# A nanobody against an AMMECR1 domain-containing protein

The nanobody covered a helix, its adjoining loop and neighbouring strands on an AMMECR1 domain-containing protein from Spirochaetota. All structures, and each change's effect on binding, were computed rather than measured.

Target: MDRMVHKQLLSLAREAIAGTLTHNPTPLCERLKAENSLPFSLEMGCFVTLKTDKGDLRGCIGNLWGRGPLYQEIPALARQSAFSDPRFHPVTEEELPHLIIEISLLSSMRSIENWSDIRLGIDGVLLTHGYHRAVFLPQVAVEQGWDLPTMLSHLSMKAGLYPQAYLDAACSFEVFQAEVFGEDQL

Starting nanobody: EVQLVESGGGVVQPGRSLRLSCAASGFSLSGYIAHWVRQAPGKGLEWIGNIDDYGATEYNPSLKSLVTISRDDSTNTLYLQMNSLRAEDTAIYYCARYPGGLLGFPDPVGSWGKGTLVTVSS

Computed backbone of the complex, before any changes:
């Protein structure tokens, strides 16, 4: 997507959070909903991430698959990231101007046969083993300095499994890519 | 900021029991899956088990009859009870936490404690 679309999606997320704090309407969301035009009508997996001005995680909620158009889902996920992430206190009106919003847009999932085919830094990964599931976004292993076996051991434990569970024949893997953009990149 | 601190290790005689603690600070354990993992000298990591945010536990089948994992949310502390200790249980014992599996952001490196040494020796 081009830079103007990125700016509008980021503005959509910011207005949703600000409007909730101040009990004000969300005119950009209302306009994009009325237009119901591509690319804002696309249905795709997405994550809204809030970071402090130091770059620390402040909230992050998303869906792996599209549940509705981006003009509806981005505001909902922005509110959840700001107010409903159980790891953090709800965002306050005083805090909001000091936060940086980042959006990740996910491609369709694709099954792979061998975990050794996962491309670090390129592929996001969903591990499934029975009821146990876990995901890492593509940037995670690179940001942590992990090699592939190390990343998969952490993914297994994130799924509630033992570290070597990714070697089990009952594990399945899906990969996806992410388009990531933030307010600090505009 | 985020810390996991294991304690209760030391030298114990074979056949005895020991309870390890993992004190968490800077976050609430109730929002996470917590694991106990150990590393014997010269060996790889061995998973002991975990406890989820509902309190449900899963264990390494080879250790299931010898260990119990519990969590006290009021003190923000994870426990590992070990019974009938053997020389092969000598290891560094770590606690680790992970967020819910479908949350896209990983926990950083501070998700593991530094470990506590248990030596089973006569």

Initially, binder residues I33, H35, W47, N50, Y98 and W112 met the target between H154 and P163, while CDR3 extended to target R133, V135, L57 and C60. Each mutant was compared with the template, the best design so far. All changes were in the binder.

## Y98T and G101D

Y98T with G101D, both in CDR3, ranked far worse, with no reliable pose. Y98 had hydrogen-bonded to target H154 and packed against M157 and K158; G101 had paired backbones with target V135. Threonine may have been too short, or aspartate too crowded.

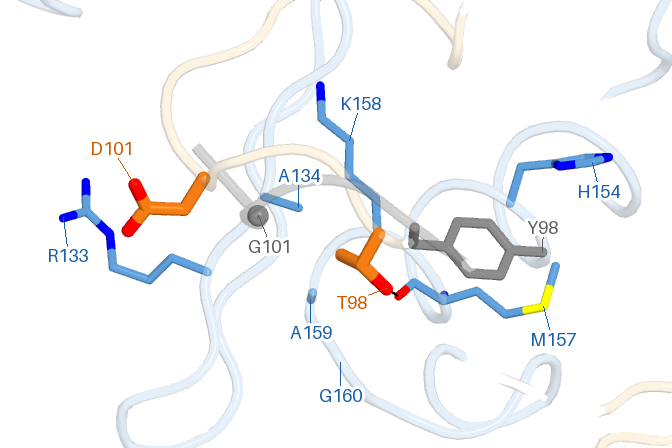
Y98T and G101D near target H154, M157 and K158, with old side chains gray, new ones orange and target residues blue. In every panel, a dashed line is a polar contact in that particular model; the text follows the consensus of the predictions, so the two can differ.

## H35Y and V109S

H35Y in CDR1 and V109S in CDR3 were together predicted to be strongly deleterious, and the mutant could not be placed reliably. V109 had only grazed target Q144, whereas H35 had hydrogen-bonded to the target M157 backbone. The larger tyrosine may not have fitted there.

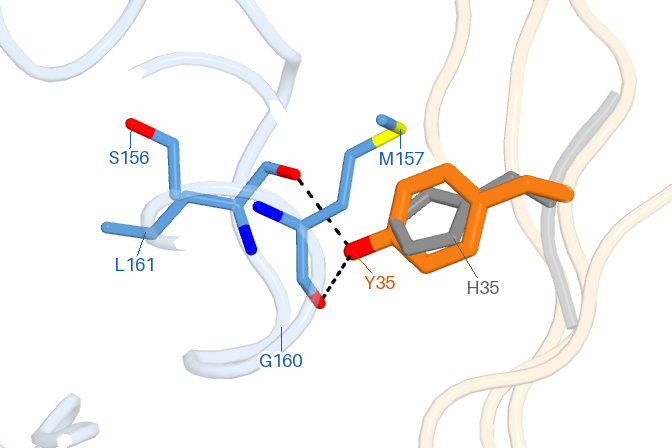
H35Y beside target M157 and G160.

## G100A and L102N

The CDR3 pair G100A and L102N scored below the template. Neither new residue kept a steady contact: leucine's packing against target R133 vanished, as did the backbone bond between binder G101 and target V135. Lost hydrophobic surface or reduced flexibility could have loosened the loop.

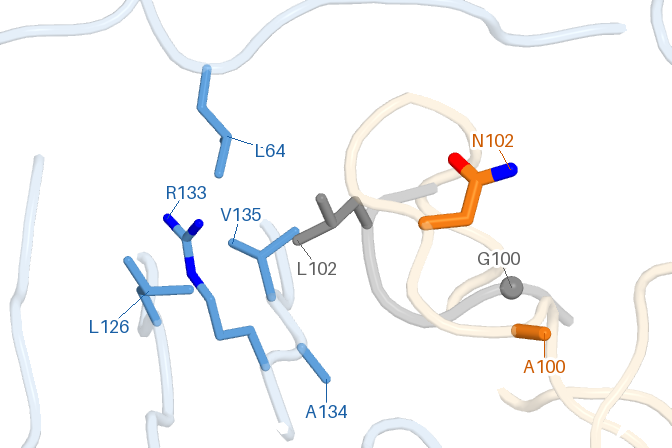
L102N and G100A near target R133, A134 and V135.

## H35M and G101V

Combining H35M with G101V ranked far worse and left the pose uncertain. Methionine could not replace histidine's hydrogen bond to target M157, and branched valine may have obstructed backbone pairing with target V135.

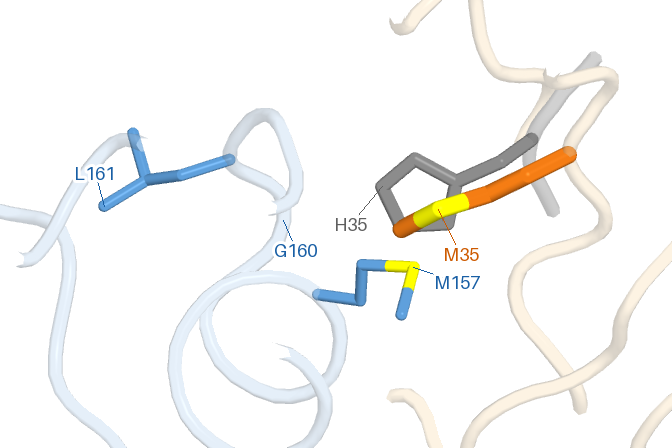
H35M with target M157, G160 and L161.

## L102F and F105D

L102F plus F105D in CDR3 was predicted to be very harmful, and no dependable pose emerged. L102 had rested against target R133, and F105 against target L57 and C60. Replacing a ring with a charge beside those nonpolar residues was a plausible cause.

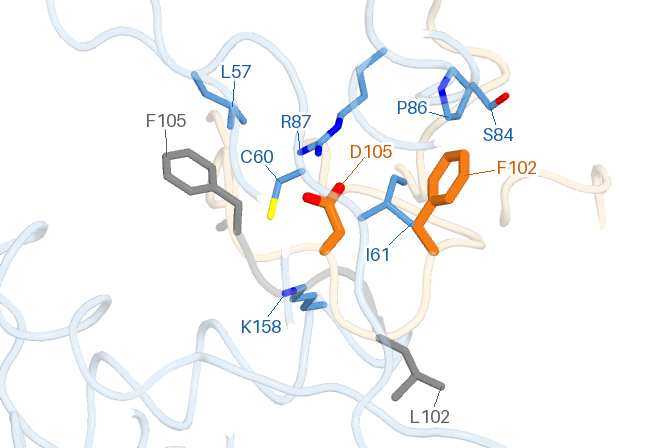
F105D and L102F, laid onto the earlier pose, near target L57, C60 and R87.

## E58R and P99G

E58R in CDR2 with P99G in CDR3 ranked better and became the template. Where glutamate had only brushed target H132, the longer arginine packed against it and formed a hydrogen bond. Glycine gave up most of proline's contact with target K158 but may have freed the loop. Their contributions could not be separated.

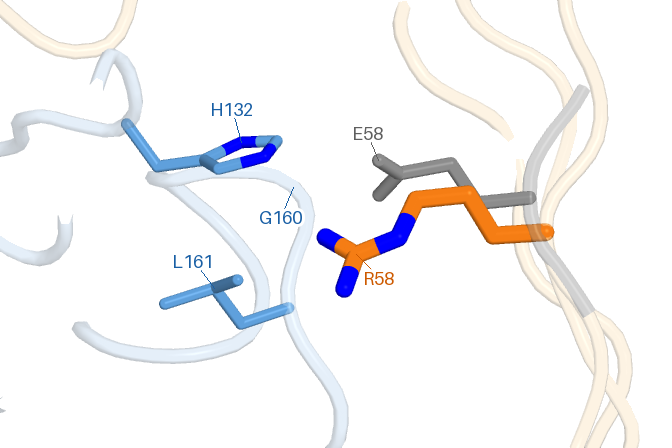
E58R beside target H132, G160 and L161.

## L102S and F105P

The L102S and F105P mutant scored far below the template. F105 had covered a broad target patch including L57, C60, L137 and V140; proline met only target F47, and serine made glancing contacts. Hydrogen bonds to target H132 and V135 also disappeared, suggesting that the smaller residues unsettled the wider interface.

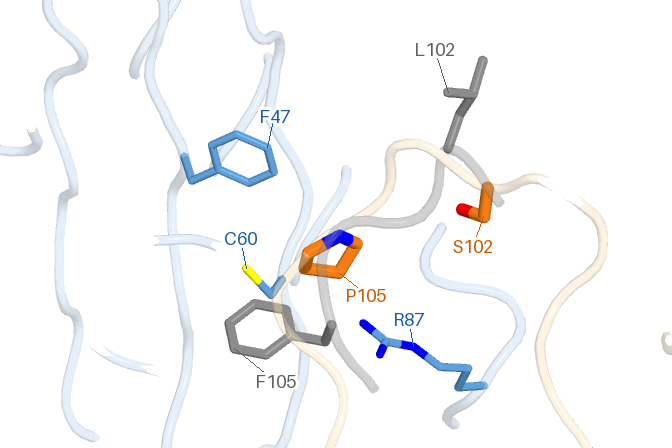
F105P and L102S near target F47, C60 and R87, with the old binder laid onto the new pose.

## Y98I and F105I

With Y98I and F105I, the nanobody was predicted to bind far more weakly, without a trustworthy pose. Isoleucine offered neither tyrosine's hydrogen bond to target H154 nor a flat ring for packing. Hydrophobicity alone seemed insufficient at one or both positions.

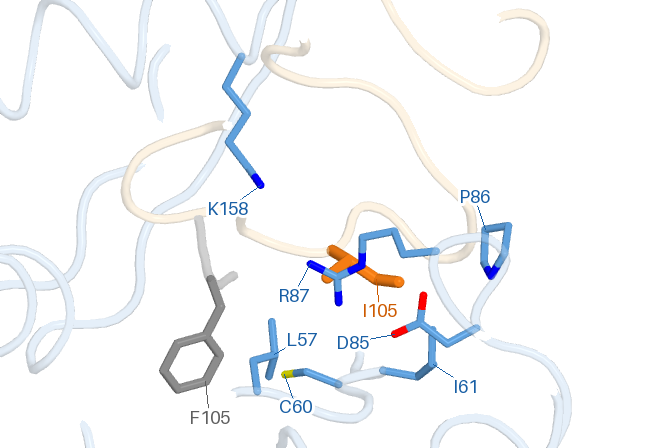
F105I, laid onto the earlier pose, near target L57, C60 and P86.

## I33Q and L103W

I33Q in CDR1 with L103W in CDR3 ranked worse. Glutamine traded packing against target G160 for contact with K158, including a hydrogen bond to its backbone. Tryptophan reached target I61 and P86 but lost leucine's packing with R87 and backbone bond to K158. The new contacts apparently did not repay the losses.

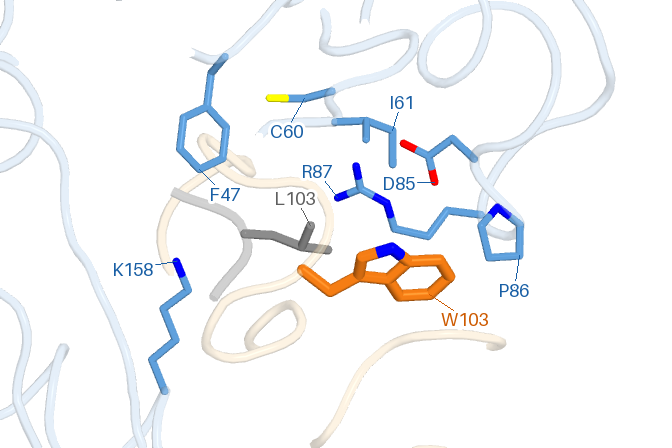
L103W near target I61, P86 and R87.

## G104Y and P106M

G104Y and P106M in CDR3 were jointly predicted to be deleterious. Tyrosine packed against target P86 and R87, but glycine's backbone pairing with target L137 was lost. Methionine met target C60 instead of F136, V140, Q144 and W146. Binder R58 also lost its bond to target H132, consistent with an unfavourable rearrangement.

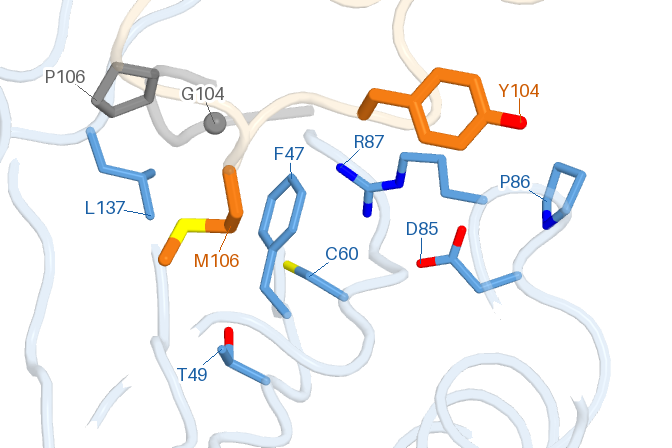
P106M and G104Y near target C60, P86 and R87, with the old binder laid onto the new pose.

## G31L and V109P

G31L in CDR1 with V109P in CDR3 scored above the template, and both were kept. Neither position touched the target steadily before or after, so the contacts did not explain the gain.

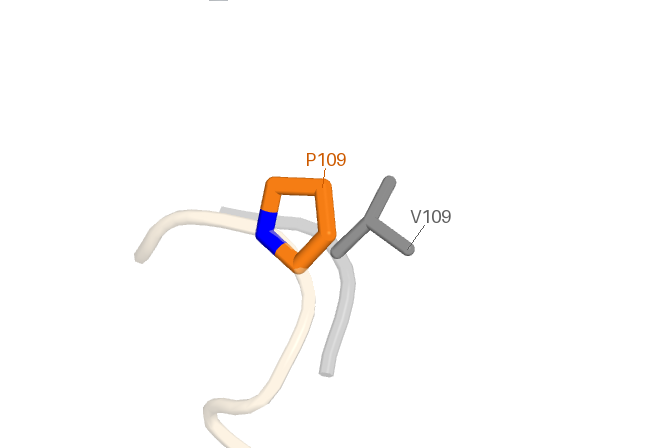
V109P, with no target residue close enough to draw.

## H35Y and N50R

Pairing H35Y with the CDR2 change N50R ranked far worse, with no reliable placement. H35 and N50 had hydrogen-bonded to the target backbone at M157 and G160, respectively. That close approach probably left little room for larger side chains.

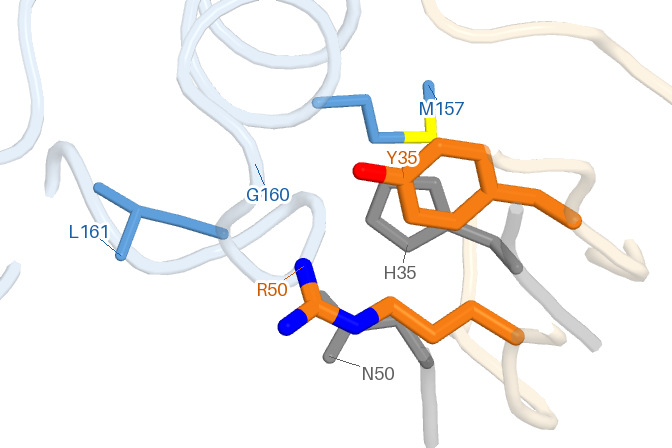
H35Y and N50R beside target M157, G160 and L161.

## Y54E and P108D

Y54E in CDR2 with P108D in CDR3 was predicted to be beneficial, and this mutant became the template. Position 54 had no steady contact either way. P108 had packed against target F88, whereas D108 hydrogen-bonded through its backbone to target K158.

The pose shifted, bringing binder L31, R58 and F105 against target P86, H132 and R87, respectively. Binder G101, L103 and G104 lost backbone bonds to target V135, K158 and L137. The gain may have reflected this repositioning more than the added charges.

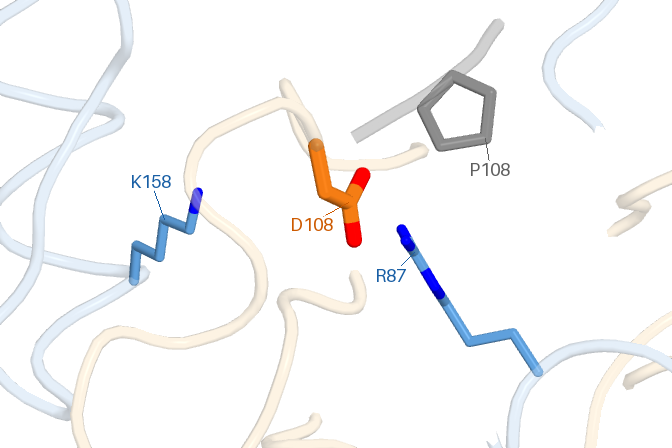
P108D near target R87 and K158, with the old binder laid onto the new pose.

## I33E and G104E

The mutant carrying I33E and G104E was predicted to bind more weakly. I33's packing against target G160 and G104's backbone bond to target K158 gave way to marginal contacts. Neither glutamate formed a salt bridge with that nearby lysine.

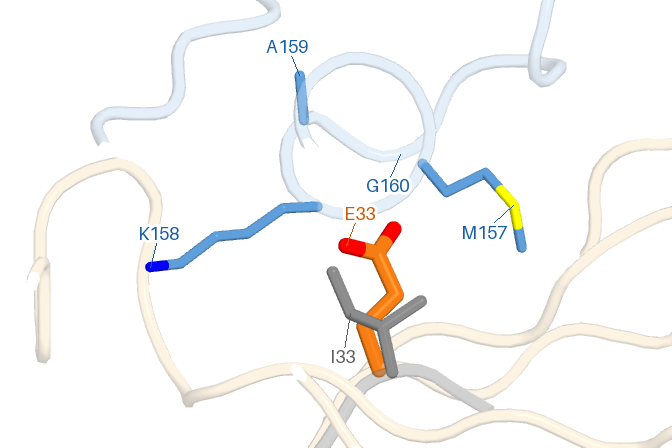
I33E near target K158, A159 and G160.

## L102W and P106Y

L102W with P106Y was predicted to be neutral, and the template stayed. Tryptophan lost leucine's contact with target R133. Tyrosine kept proline's packing against target F47, V135 and L137 and added L64, but lost the backbone bond to L137. Gains and losses seemed to cancel.

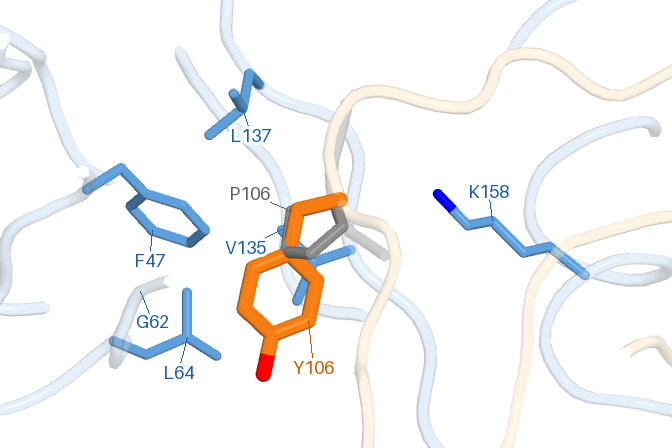
P106Y among target F47, L64, V135 and L137.

## Y32W and N50L

Y32W in CDR1 with N50L ranked about level with the template and was not kept. Tryptophan lost tyrosine's contact with target R87. Leucine replaced the hydrogen bond to target G160 with packing against G160 and L161, suggesting that this bond was dispensable.

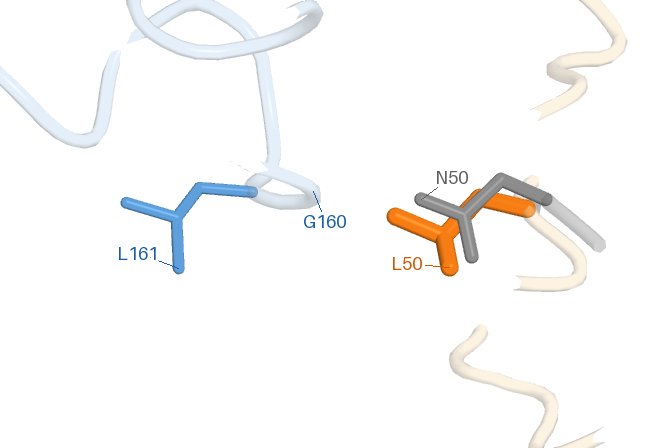
N50L beside target G160 and L161.

## The final design

The best design carried G31L, Y54E, E58R, P99G, P108D and V109P. It ranked far better than the start, with a confidently predicted interface.

Final nanobody: EVQLVESGGGVVQPGRSLRLSCAASGFSLSLYIAHWVRQAPGKGLEWIGNIDDEGATRYNPSLKSLVTISRDDSTNTLYLQMNSLRAEDTAIYYCARYGGGLLGFPDDPGSWGKGTLVTVSS

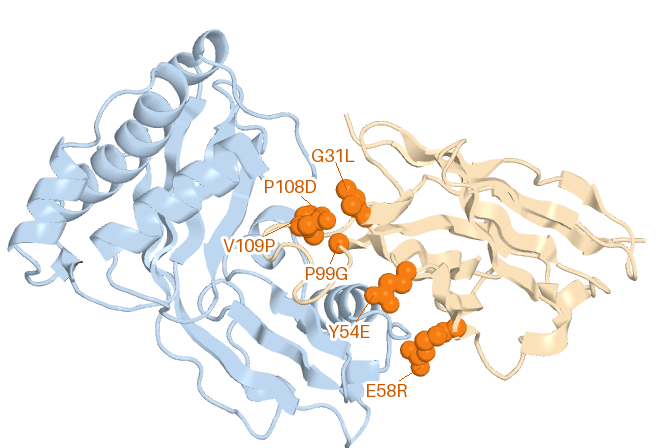
The final complex, with the target pale blue, the binder pale orange and side chains that differ from the start as orange spheres.

## What this target wants from a binder

The predictions favoured a close fit around target H154 to P163. Binder Y98 supplied a hydrogen-bonding ring, H35 a compact partner for the target backbone, and I33, W47 and W112 hydrophobic packing. Binder position 50 accepted medium-sized asparagine or leucine, while a long arginine at 58 reached target H132 and G160.

In CDR3, the favoured arrangement put aromatic F105 against target P86 and R87, P106 against target F47, V135 and L137, and D107 in a salt bridge with target R87. The loop's backbone held target K158.

Because changes came in pairs, individual preferences remained inferences. The predictions argued against replacing binder H35 or G101, removing the rings at 98 and 105, making 33 or 102 polar, or enlarging G104.